# Designing an antibody Fv against ribosomal protein eL31

The target was large ribosomal subunit protein eL31 from Thermoprotei.

Target sequence: MPKEKKEMVYVIPLKRVYWGRRTNRAARAVKLVRQFVARHFGVEPEKVWISNEVNEYIWQFSIEKPPRRVKVYVVKDEEAGLVRVYLARKQD

Starting Fv, numbered sequentially along each chain: VH: EVQLVQSGAEVKKPGASVKVSCKASGYNFLIYYLHWVRQAPGQGLEWIGGITTLLDQAIYRRKFQGRVTMTADTSTSTVYMELSSLRSEDTAVYYCAREKSNYFDYWGQGTLVTVSS VL: DVQVTQSPSSLSASVGDRVTITCRSSQSVNPFISINGLSWYLHKPGKAPQLLIYEASNRASGVPDRFSGSGSGTDFTLTISSLQPEDFATYYCMQIYLSKGTFGQGTKVEIK

The two are predicted to dock like this:
């Protein structure tokens, strides 16, 4: 069994959302972040809390133009039973 | 301009439930999260919980866990807070507030909930 | 849970005085996250709270220059450099940590 992760930094590619409909790209990008983190932490997507600053970063230009990637800091909140996703201080 | 408009005052008996609404306008409802904060008479501000409007996920202060439910309706840009099993100490003004990053930049006008027999 | 202790609980001051309010948080900011979580609010009876300072030291739009915030780590200060009659209010600091909000107890500022 893998060791339980407590915190990690990821650069999550979001380019895939550009292969689908334009009208909901930003919303799909946020959901992609949740799915990515859920998979890498081995938790259900419903246990992943995306902080507001990540959401703001993904939506910052328009619904149709999310960034191609986002660097996040991910921490397990054992008290709440959640995995929390924050925007990393420096983006690449 | 950003506005958060809350439903009107409520008078409830102990043991009942109350559902307060907060309608957002002037911004994209899916970008910013909404929180609920209350102030009981003679008390300070108390955070209740928050909700991600896009994902319809909520997090609550432990004290309220099991009694509070927050939901979002994206079609009307409205968040609801339902507080059940009301007690007299739940008498308070309830505010919704918009989170930008890690602070509350816009607030609703407040909703007085009075719990009395 | 994060604890936020605000001091003093109340004070009286004259117009023109320098007023200092402090907050201490049990949780320091995380250096890897882009955002500092401490903010300051003004609250008058019958009105919604109003944001004054965000991210410890940034004034919100429309907030007069006499309001300033400082601090880092666990210790934070709100300063009103020259108290005005309209500054009679209760002031709160607040920290969001792990998406949970915690308010200080409040400081009631009374004008002599």
């Amino acid at each position: 069994m893998p060791k339980e992760k407590k915190e990690m930094v990821y650069v999550i590619p979001l380019k895939r959302v550009y292969w689908g409909r334009r009208t909901n790209r930003a919303a799909r990008a946020v959901k992609l972040v949740r799915q990515f983190v859920a998979r890498h932490f081995g938790v259900e997507p419903e246990k992943v809390w995306i902080s507001n600053e990540v959401n703001e970063y993904i939506w910052q230009f328009s619904i149709e133009k999310p960034p191609r990637r986002v660097k996040v800091y991910v921490v397990k909140d054992e008290e709440a039973g959640l995995v929390r996703v924050y925007l990393a201080r420096k983006q690449d | 301009e950003v506005q958060l408009v809350q439903s009107g005052a409520e008078v409830k008996k102990p043991g009942a439930s109350v559902k307060v609404s907060c309608k957002a306008s002037g911004y994209n409802f899916l970008i910013y999260y909404l929180h609920w904060v209350r102030q009981a008479p003679g008390q300070g501000l108390e955070w209740i919980g928050g909700i991600t409007t896009l994902l319809d996920q909520a997090i609550y202060r432990r004290k309220f866990q099991g009694r509070v439910t927050m939901t979002a309706d994206t079609s009307t840009s409205t968040v609801y807070m339902e507080l059940s099993s009301l007690r007299s100490e739940d008498t308070a003004v309830y505010y919704c507030a918009r989170e930008k990053s890690n602070y509350f930049d816009y607030w609703g006008q407040g909703t007085l909930v009075t719990v009395s027999s | 849970d994060v604890q936020v202790t605000q001091s003093p609980s109340s004070l009286s001051a004259s117009v023109g005085d320098r007023v200092t309010i402090t907050c201490r948080s049990s949780q320091s900011v995380n250096p890897f996250i882009s955002i500092n979580g401490l903010s300051w609010y003004l609250h008058k009876p019958g009105k919604a709270p109003q944001l004054l300072i965000y991210e410890a030291s940034n004034r919100a739009s429309g907030v007069p220059d006499r309001f300033s915030g400082s601090g880092s780590g666990t210790d934070f200060t709100l300063t009103i450099s020259s108290l005005q009659p309209e500054d009679f209010a209760t002031y709160y600091c607040m920290q969001i940590y792990l998406s949970k909000g915690t308010f200080g107890q409040g400081t009631k500022v009374e004008i002599k």

All the structures and binding effects here were computed, and none was measured.

## The CDR1 loops and their neighbours

Let's begin with VH p.Leu30Ile/p.Ile31Leu and VL p.Pro31Ala/p.Ile33Asn. Both original VH residues rested against target Trp59 and hydrogen-bonded to Asn55 through their backbones. The backbone of VL Pro31 bonded to target Arg89, while VL Ile33 lay against target Tyr73 and Tyr86.

This variant ranked far worse than the starting design. No reliable bound structure emerged, so we can only suspect that a polar asparagine was a poor partner for those tyrosine rings.

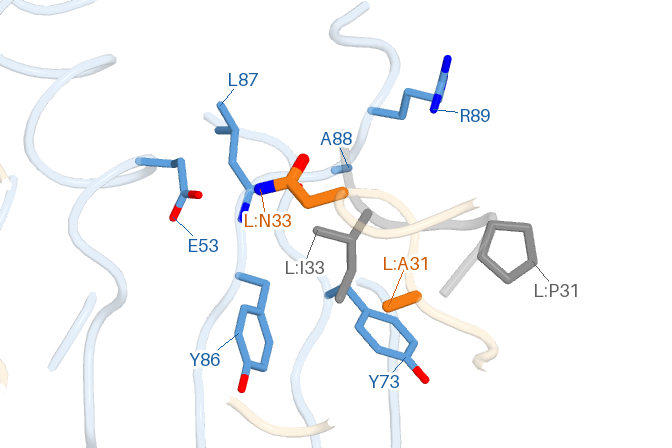
VL p.Pro31Ala/p.Ile33Asn near target Tyr73, Tyr86 and Arg89, with old side chains gray, new ones orange and target residues blue. These views use one predicted model apiece and draw its polar contacts as dashes; the discussion ignores those that don't recur across predictions.

Next came VH p.Tyr32Arg/p.Tyr33Asn/p.Gly50Leu with VL p.Leu98His. VH Tyr32 touched target Glu56, VH Tyr33 covered target Trp49 through Asn52 plus Asn55, and VH Gly50 grazed that tryptophan. VL Leu98 leaned on target Arg84 and Tyr86.

The predicted effect was negative, and the binding geometry was uncertain. Lost aromatic packing or crowding near target Trp49 could have contributed.

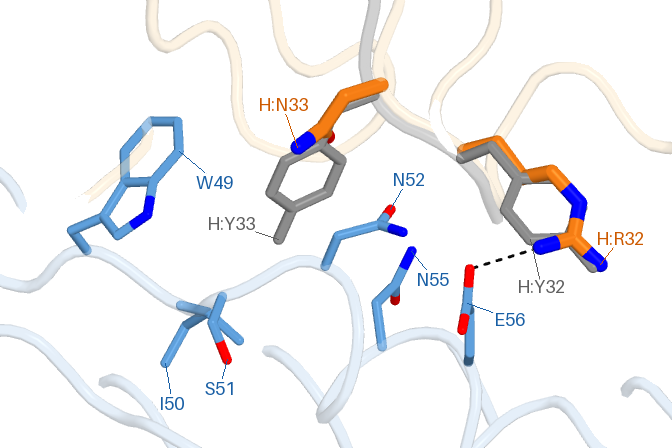
VH p.Tyr32Arg/p.Tyr33Asn beside target Trp49, Asn52 and Glu56.

What about VL p.Phe32Asp alone? The phenylalanine ring met target Tyr73, and its backbone hydrogen-bonded to that of target Arg89.

The ranking hardly moved, so the starting design remained the current lead. Aspartate kept the backbone bond but gave up the ring packing, while VH Ser101 and VL Ser34 gained contacts with target Glu53. Either the ring mattered little or those gains offset its loss.

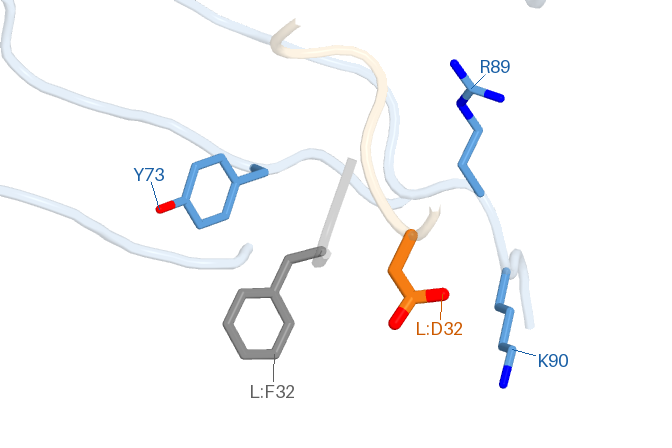
VL p.Phe32Asp with target Tyr73, Arg89 and Lys90.

Now consider VH p.Tyr33His/p.Leu55Phe with VL p.Asn30Asp. Besides its broad packing, VH Tyr33 hydrogen-bonded to the backbone of target Ile50. VH Leu55, in CDR-H2, lay along Lys31 and Arg34 of a target helix, and VL Asn30 brushed target Tyr73.

This combination ranked better and became the current lead. VH His33 kept the Ile50 bond and added hydrogen bonds to target Asn52. VH Phe55 extended its packing to target Val30 and Ile50, while VL Asp30 made no lasting contact. Both the polar fit and the fuller hydrophobic cover plausibly helped, though we cannot separate them.

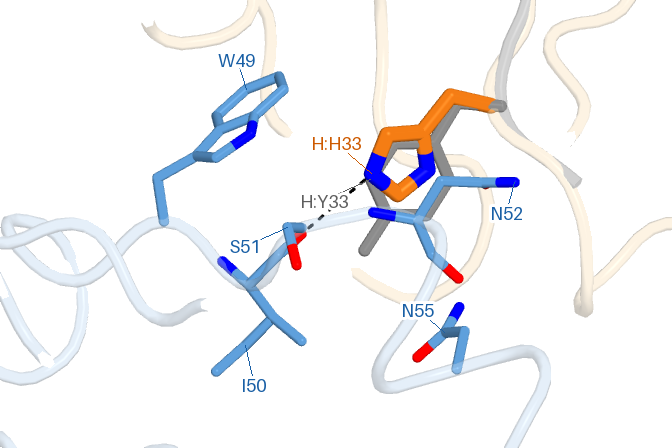
VH p.Tyr33His among target Trp49, Ile50, Ser51 and Asn52.

## Around the CDR3 loops

VH p.Glu99His changed a CDR-H3 residue that sat against target Asn52 and bonded to it through its own backbone.

Predicted binding was essentially unchanged, and the replacement was not kept. Histidine preserved both contacts, although VH His33 lost its new bonds to target Asn52. A backbone interaction can survive a side-chain swap, which may explain the tolerance.

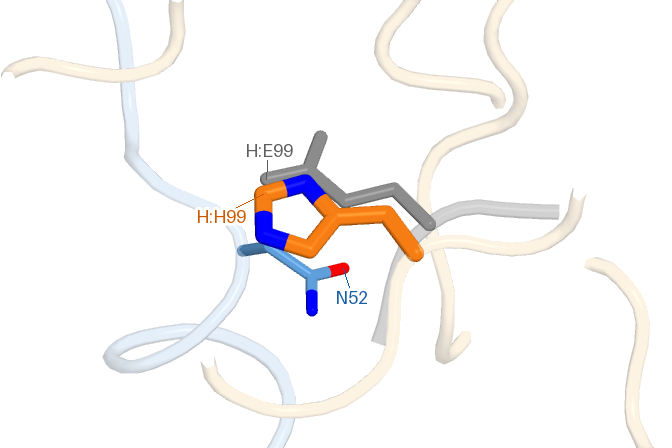
VH p.Glu99His next to target Asn52.

Another variant joined VH p.Leu30Asp/p.Tyr32Phe to VL p.Leu98Val. On the target, VH Leu30 had engaged Asn55 and Trp59, VH Tyr32 had touched Glu56, and VL Leu98 had spanned Arg84 and Tyr86.

Together they were predicted to impair binding. VH Asp30 lost the backbone bond to target Asn55, and the shorter VL Val98 no longer reached target Tyr86. Those losses seemed the likelier causes, since VH Phe32 kept its packing.

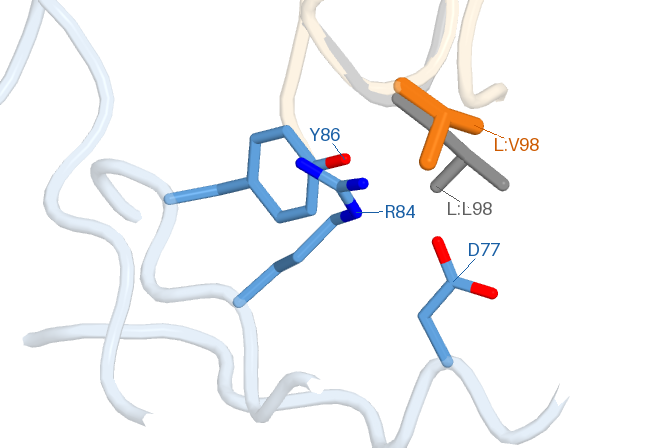
VL p.Leu98Val with target Asp77, Arg84 and Tyr86.

## CDR-H2 and the surface around target Trp49

Take VH p.Asn28Asp/p.Leu54Phe/p.Phe55Gly with VL p.Ser99Asn. VH Asn28 touched target Trp59, VH Leu54 touched target Val30, and VH Phe55 covered the target patch of Val30, Lys31, Arg34 and Ile50. VL Ser99 nestled against target Trp49 and hydrogen-bonded to it.

The predicted effect was strongly negative, and the Fv could not be placed with confidence. Glycine offers nothing in place of a ring, making it a reasonable suspect among the four replacements.

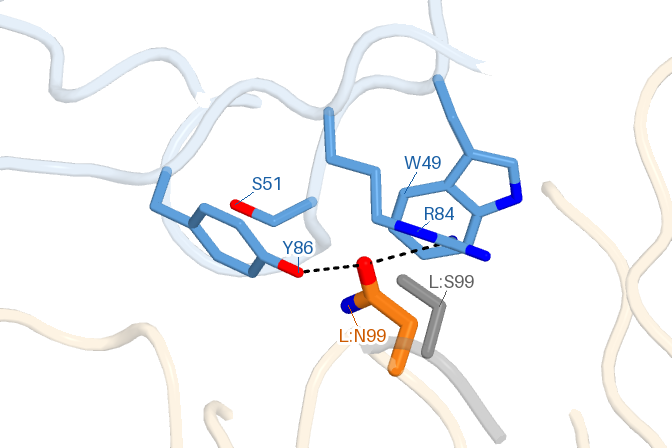
VL p.Ser99Asn near target Trp49, Ser51, Arg84 and Tyr86.

VH p.Phe55Asp/p.Gln57Lys/p.Ala58Tyr/p.Ile59Met fell entirely within CDR-H2. Beside the VH Phe55 patch, VH Gln57 hydrogen-bonded to target Arg34 and the backbones of Glu46 and Val48. It and VH Ile59 pressed against target Trp49, which VH Ala58 only skimmed.

This variant ranked far worse. VH Asp55 formed a salt bridge with target Arg34, but the ring's packing was gone. VH Lys57 lost the bonds to target Arg34 and Val48, VH Met59 left target Trp49, and CDR-H1 lost its backbone bonds to target Asn55. Apparently, a new charge pair could not repay all that.

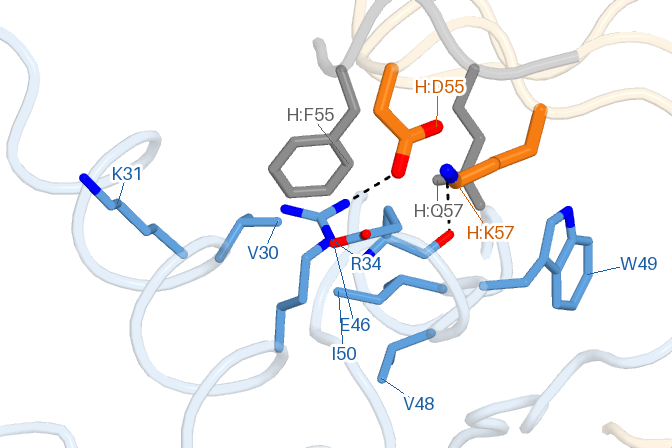
VH p.Phe55Asp/p.Gln57Lys facing target Arg34, Glu46, Val48 and Trp49.

Then came VH p.Thr52Ala, at a threonine that lay against target Trp49.

Alone, it was predicted to improve binding, and it entered the current lead. Alanine still met the tryptophan, and VL Asp1 no longer sat near the like charge of target Glu79. Perhaps a methyl group fitted the indole more comfortably than a branched, polar side chain, but the contacts gave no clear explanation.

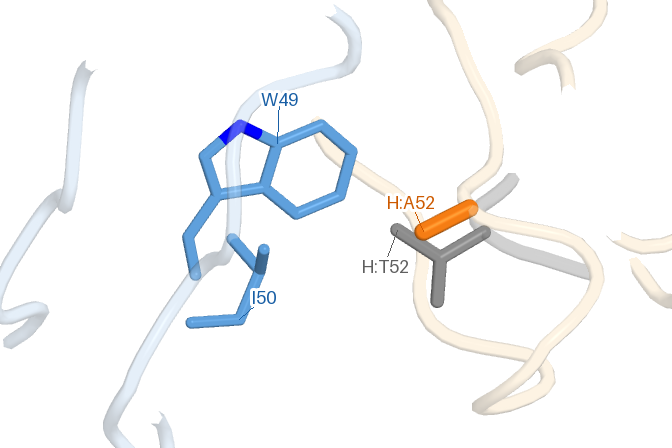
VH p.Thr52Ala beside target Trp49 and Ile50.

## The target's Glu53–Trp59 helix and Tyr73 strand

Here we had VH p.Ile31Lys with VL p.Val29Ile/p.Phe32Asp. VH Ile31 touched target Glu56 and Trp59 and bonded to Asn55. VL Val29 scarcely reached target Arg89, while VL Phe32 contacted both it and target Tyr73.

The predicted effect was neutral, leaving the current lead in place. The backbone bonds survived, and VH Lys31 still lay against target Trp59, presumably using its hydrocarbon stem. Their side chains changed, VH Lys31 and VL Asp32 no longer packed against target Glu56 and Tyr73, but a new bond from VL Ser34 to target Glu53 may have compensated.

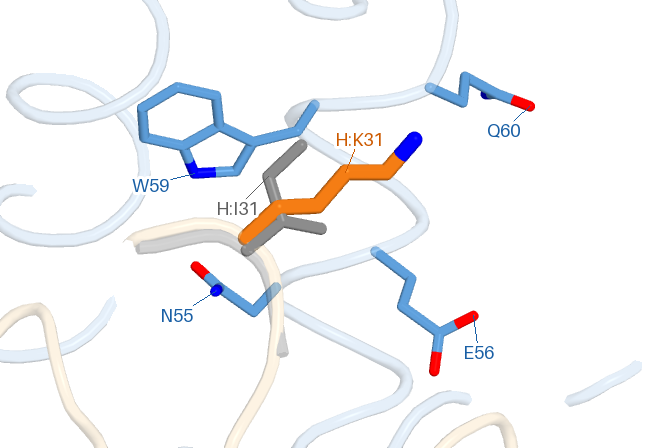
VH p.Ile31Lys along target Asn55, Glu56, Trp59 and Gln60.

Turn to VH p.Ala58Gly/p.Ser101Tyr/p.Asn102Asp with VL p.Ser99Thr. VH Ala58 grazed target Trp49. The others made hydrogen bonds to the target: VH Ser101 to Glu56, VH Asn102 to Glu53, and VL Ser99 to Trp49 and Tyr86.

The set ranked worse, even though VH Tyr101 added packing along the helix. VH Asp102 lost its hold on target Glu53, as might be expected between two acids, and VL Thr99 traded the bond with target Tyr86 for one with Arg84. Charge repulsion was a plausible contributor.

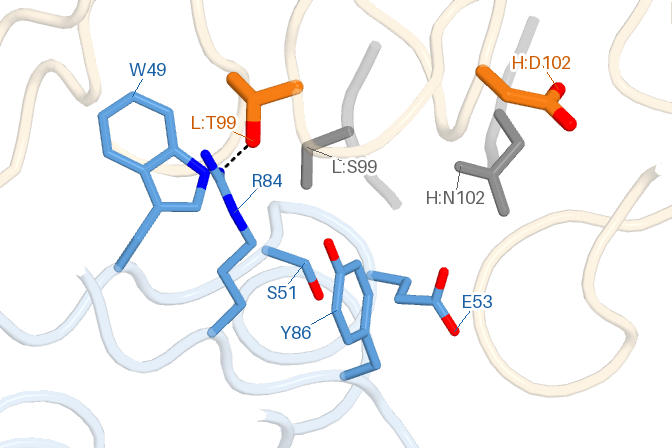
VL p.Ser99Thr and VH p.Asn102Asp with target Trp49, Glu53, Arg84 and Tyr86.

VL p.Ile33Phe put a ring where isoleucine had touched target Tyr73 and Tyr86.

It ranked level with the current lead and was set aside. The phenylalanine met target Val9, Tyr73 and Ala88, and both its backbone and that of VL Asn36 bonded to target Arg89. Why the added contacts brought no predicted gain was unclear, though leaving target Tyr86 may have offset them.

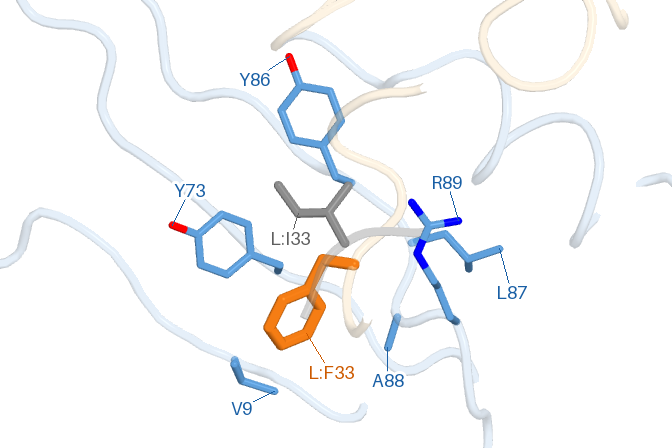
VL p.Ile33Phe among target Val9, Tyr73, Tyr86 and Ala88.

How about VH p.Ile31Tyr/p.Tyr32Ser/p.Phe55Met with VL p.Ile33Tyr? VH Ile31 and Tyr32 both touched target Glu56, VH Phe55 covered its patch around target Val30, and VL Ile33 met the two target tyrosines.

These replacements were predicted to impair binding. Neither VH Tyr31 nor VH Ser32 packed firmly against target Glu56, and VH Met55 retained only target Arg34. VL Tyr33 met target Tyr73 and Ala88. Thinner VH packing seemed a likely cause.

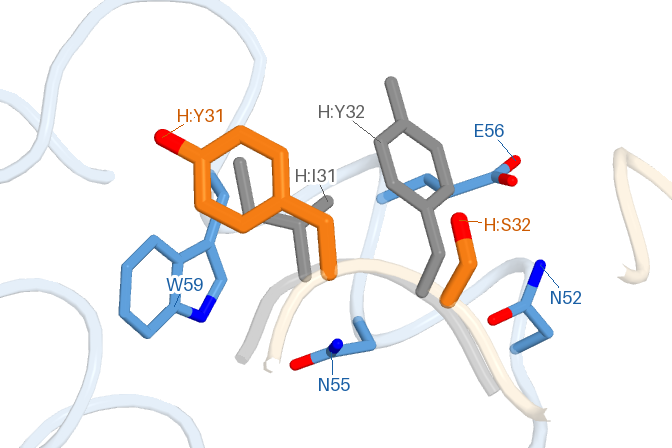
VH p.Ile31Tyr/p.Tyr32Ser with target Asn52, Asn55, Glu56 and Trp59.

## The target's Arg34 helix and Arg84–Arg89 stretch

Consider VH p.Phe55Gly with VL p.Pro31Glu/p.Ser34Asp. VH Phe55 lay over target Val30, Lys31, Arg34 and Ile50. VL Pro31 lightly touched target Arg89, and VL Ser34 paired backbone to backbone with target Leu87.

A large negative effect was predicted. VH Gly55 hardly reached target Arg34, and VL Asp34 exchanged the backbone pairing for a salt bridge with target Arg89. Again, a charge pair seemed a poor substitute for close fit.

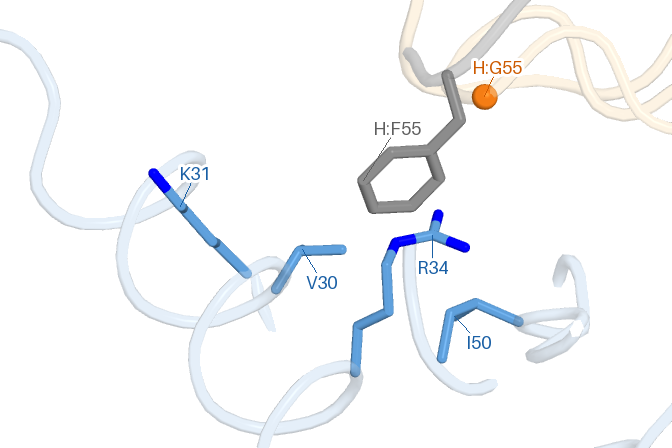
VH p.Phe55Gly opposite target Val30, Lys31, Arg34 and Ile50.

VH p.Phe55Arg with VL p.Ile33Trp/p.Ser34Asp changed the residues contacting, respectively, that same target patch, target Tyr73 and Tyr86, and target Leu87.

The variant ranked far worse and yielded no dependable complex. Arginine would have brought positive charge toward target Lys31 and Arg34, so repulsion was plausible, although either VL replacement could also have mattered.

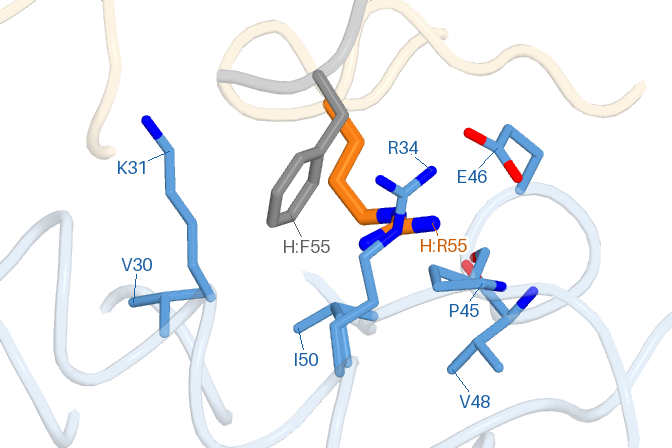
VH p.Phe55Arg, laid onto the earlier design's pose, near target Val30, Lys31, Arg34 and Ile50.

Now take VH p.Ile31Lys with VL p.Phe32Asp/p.Ile33Phe/p.Lys100Ile. VH Ile31 contacted target Asn55, Glu56 and Trp59, and VL Phe32 and Ile33 shared target Tyr73. VL Lys100 sat close to another positive charge, target Arg84.

The predicted effect was positive, and this variant became the current lead. VH Lys31 and VL Asp32 kept their backbone bonds, VL Phe33 reached target Val9, Tyr73 and Ala88, and VL Ile100 made no stable contact. Since the other three replacements had appeared in neutral variants, relief of repulsion at target Arg84 was an attractive explanation. It was never tested alone, however, so the replacements may have worked together.

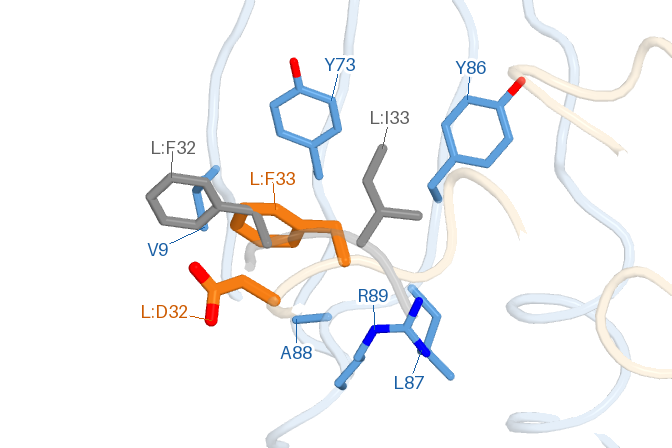
VL p.Phe32Asp/p.Ile33Phe with target Val9, Tyr73, Ala88 and Arg89.

## The whole interface

That variant was the best overall, ranking far better than the start with a confidently modelled interface. It carried VH p.Ile31Lys/p.Tyr33His/p.Thr52Ala/p.Leu55Phe and VL p.Asn30Asp/p.Phe32Asp/p.Ile33Phe/p.Lys100Ile.

Final Fv: VH: EVQLVQSGAEVKKPGASVKVSCKASGYNFLKYHLHWVRQAPGQGLEWIGGIATLFDQAIYRRKFQGRVTMTADTSTSTVYMELSSLRSEDTAVYYCAREKSNYFDYWGQGTLVTVSS VL: DVQVTQSPSSLSASVGDRVTITCRSSQSVDPDFSINGLSWYLHKPGKAPQLLIYEASNRASGVPDRFSGSGSGTDFTLTISSLQPEDFATYYCMQIYLSIGTFGQGTKVEIK

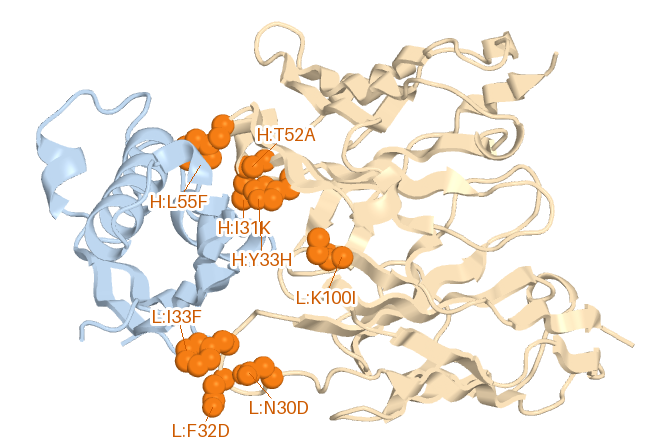
The final complex, with the target pale blue, the binder pale orange and side chains differing from the start as orange spheres.

So what did this target want? Around its Trp49, the predictions favored a small alanine at VH 52, the only gain traced to a single replacement, alongside hydrophobic VH Ile59 and hydrogen-bonding VH Gln57 and VL Ser99. In combination, they favored histidine at VH 33, bonding to target Ile50 and Asn52, and phenylalanine at VH 55, covering target Val30, Lys31, Arg34 and Ile50. Every variant with glycine, aspartate, methionine or arginine at VH 55 ranked worse, though each carried other replacements.

The predictions also favored keeping backbone bonds from CDR-H1 to target Asn55 and from CDR-L1 to target Leu87 and Arg89, with a hydrophobic side chain at VL 33 and a leucine at VL 98 long enough to reach target Tyr86. VH 31, VH 99 and VL 32 tolerated the right substitutes: lysine, histidine and aspartate, respectively. More tentatively, the predictions argued against positive charge facing target Arg34 or Arg84, an acid at VH 102 facing target Glu53, and salt bridges bought at the expense of packing or backbone pairing.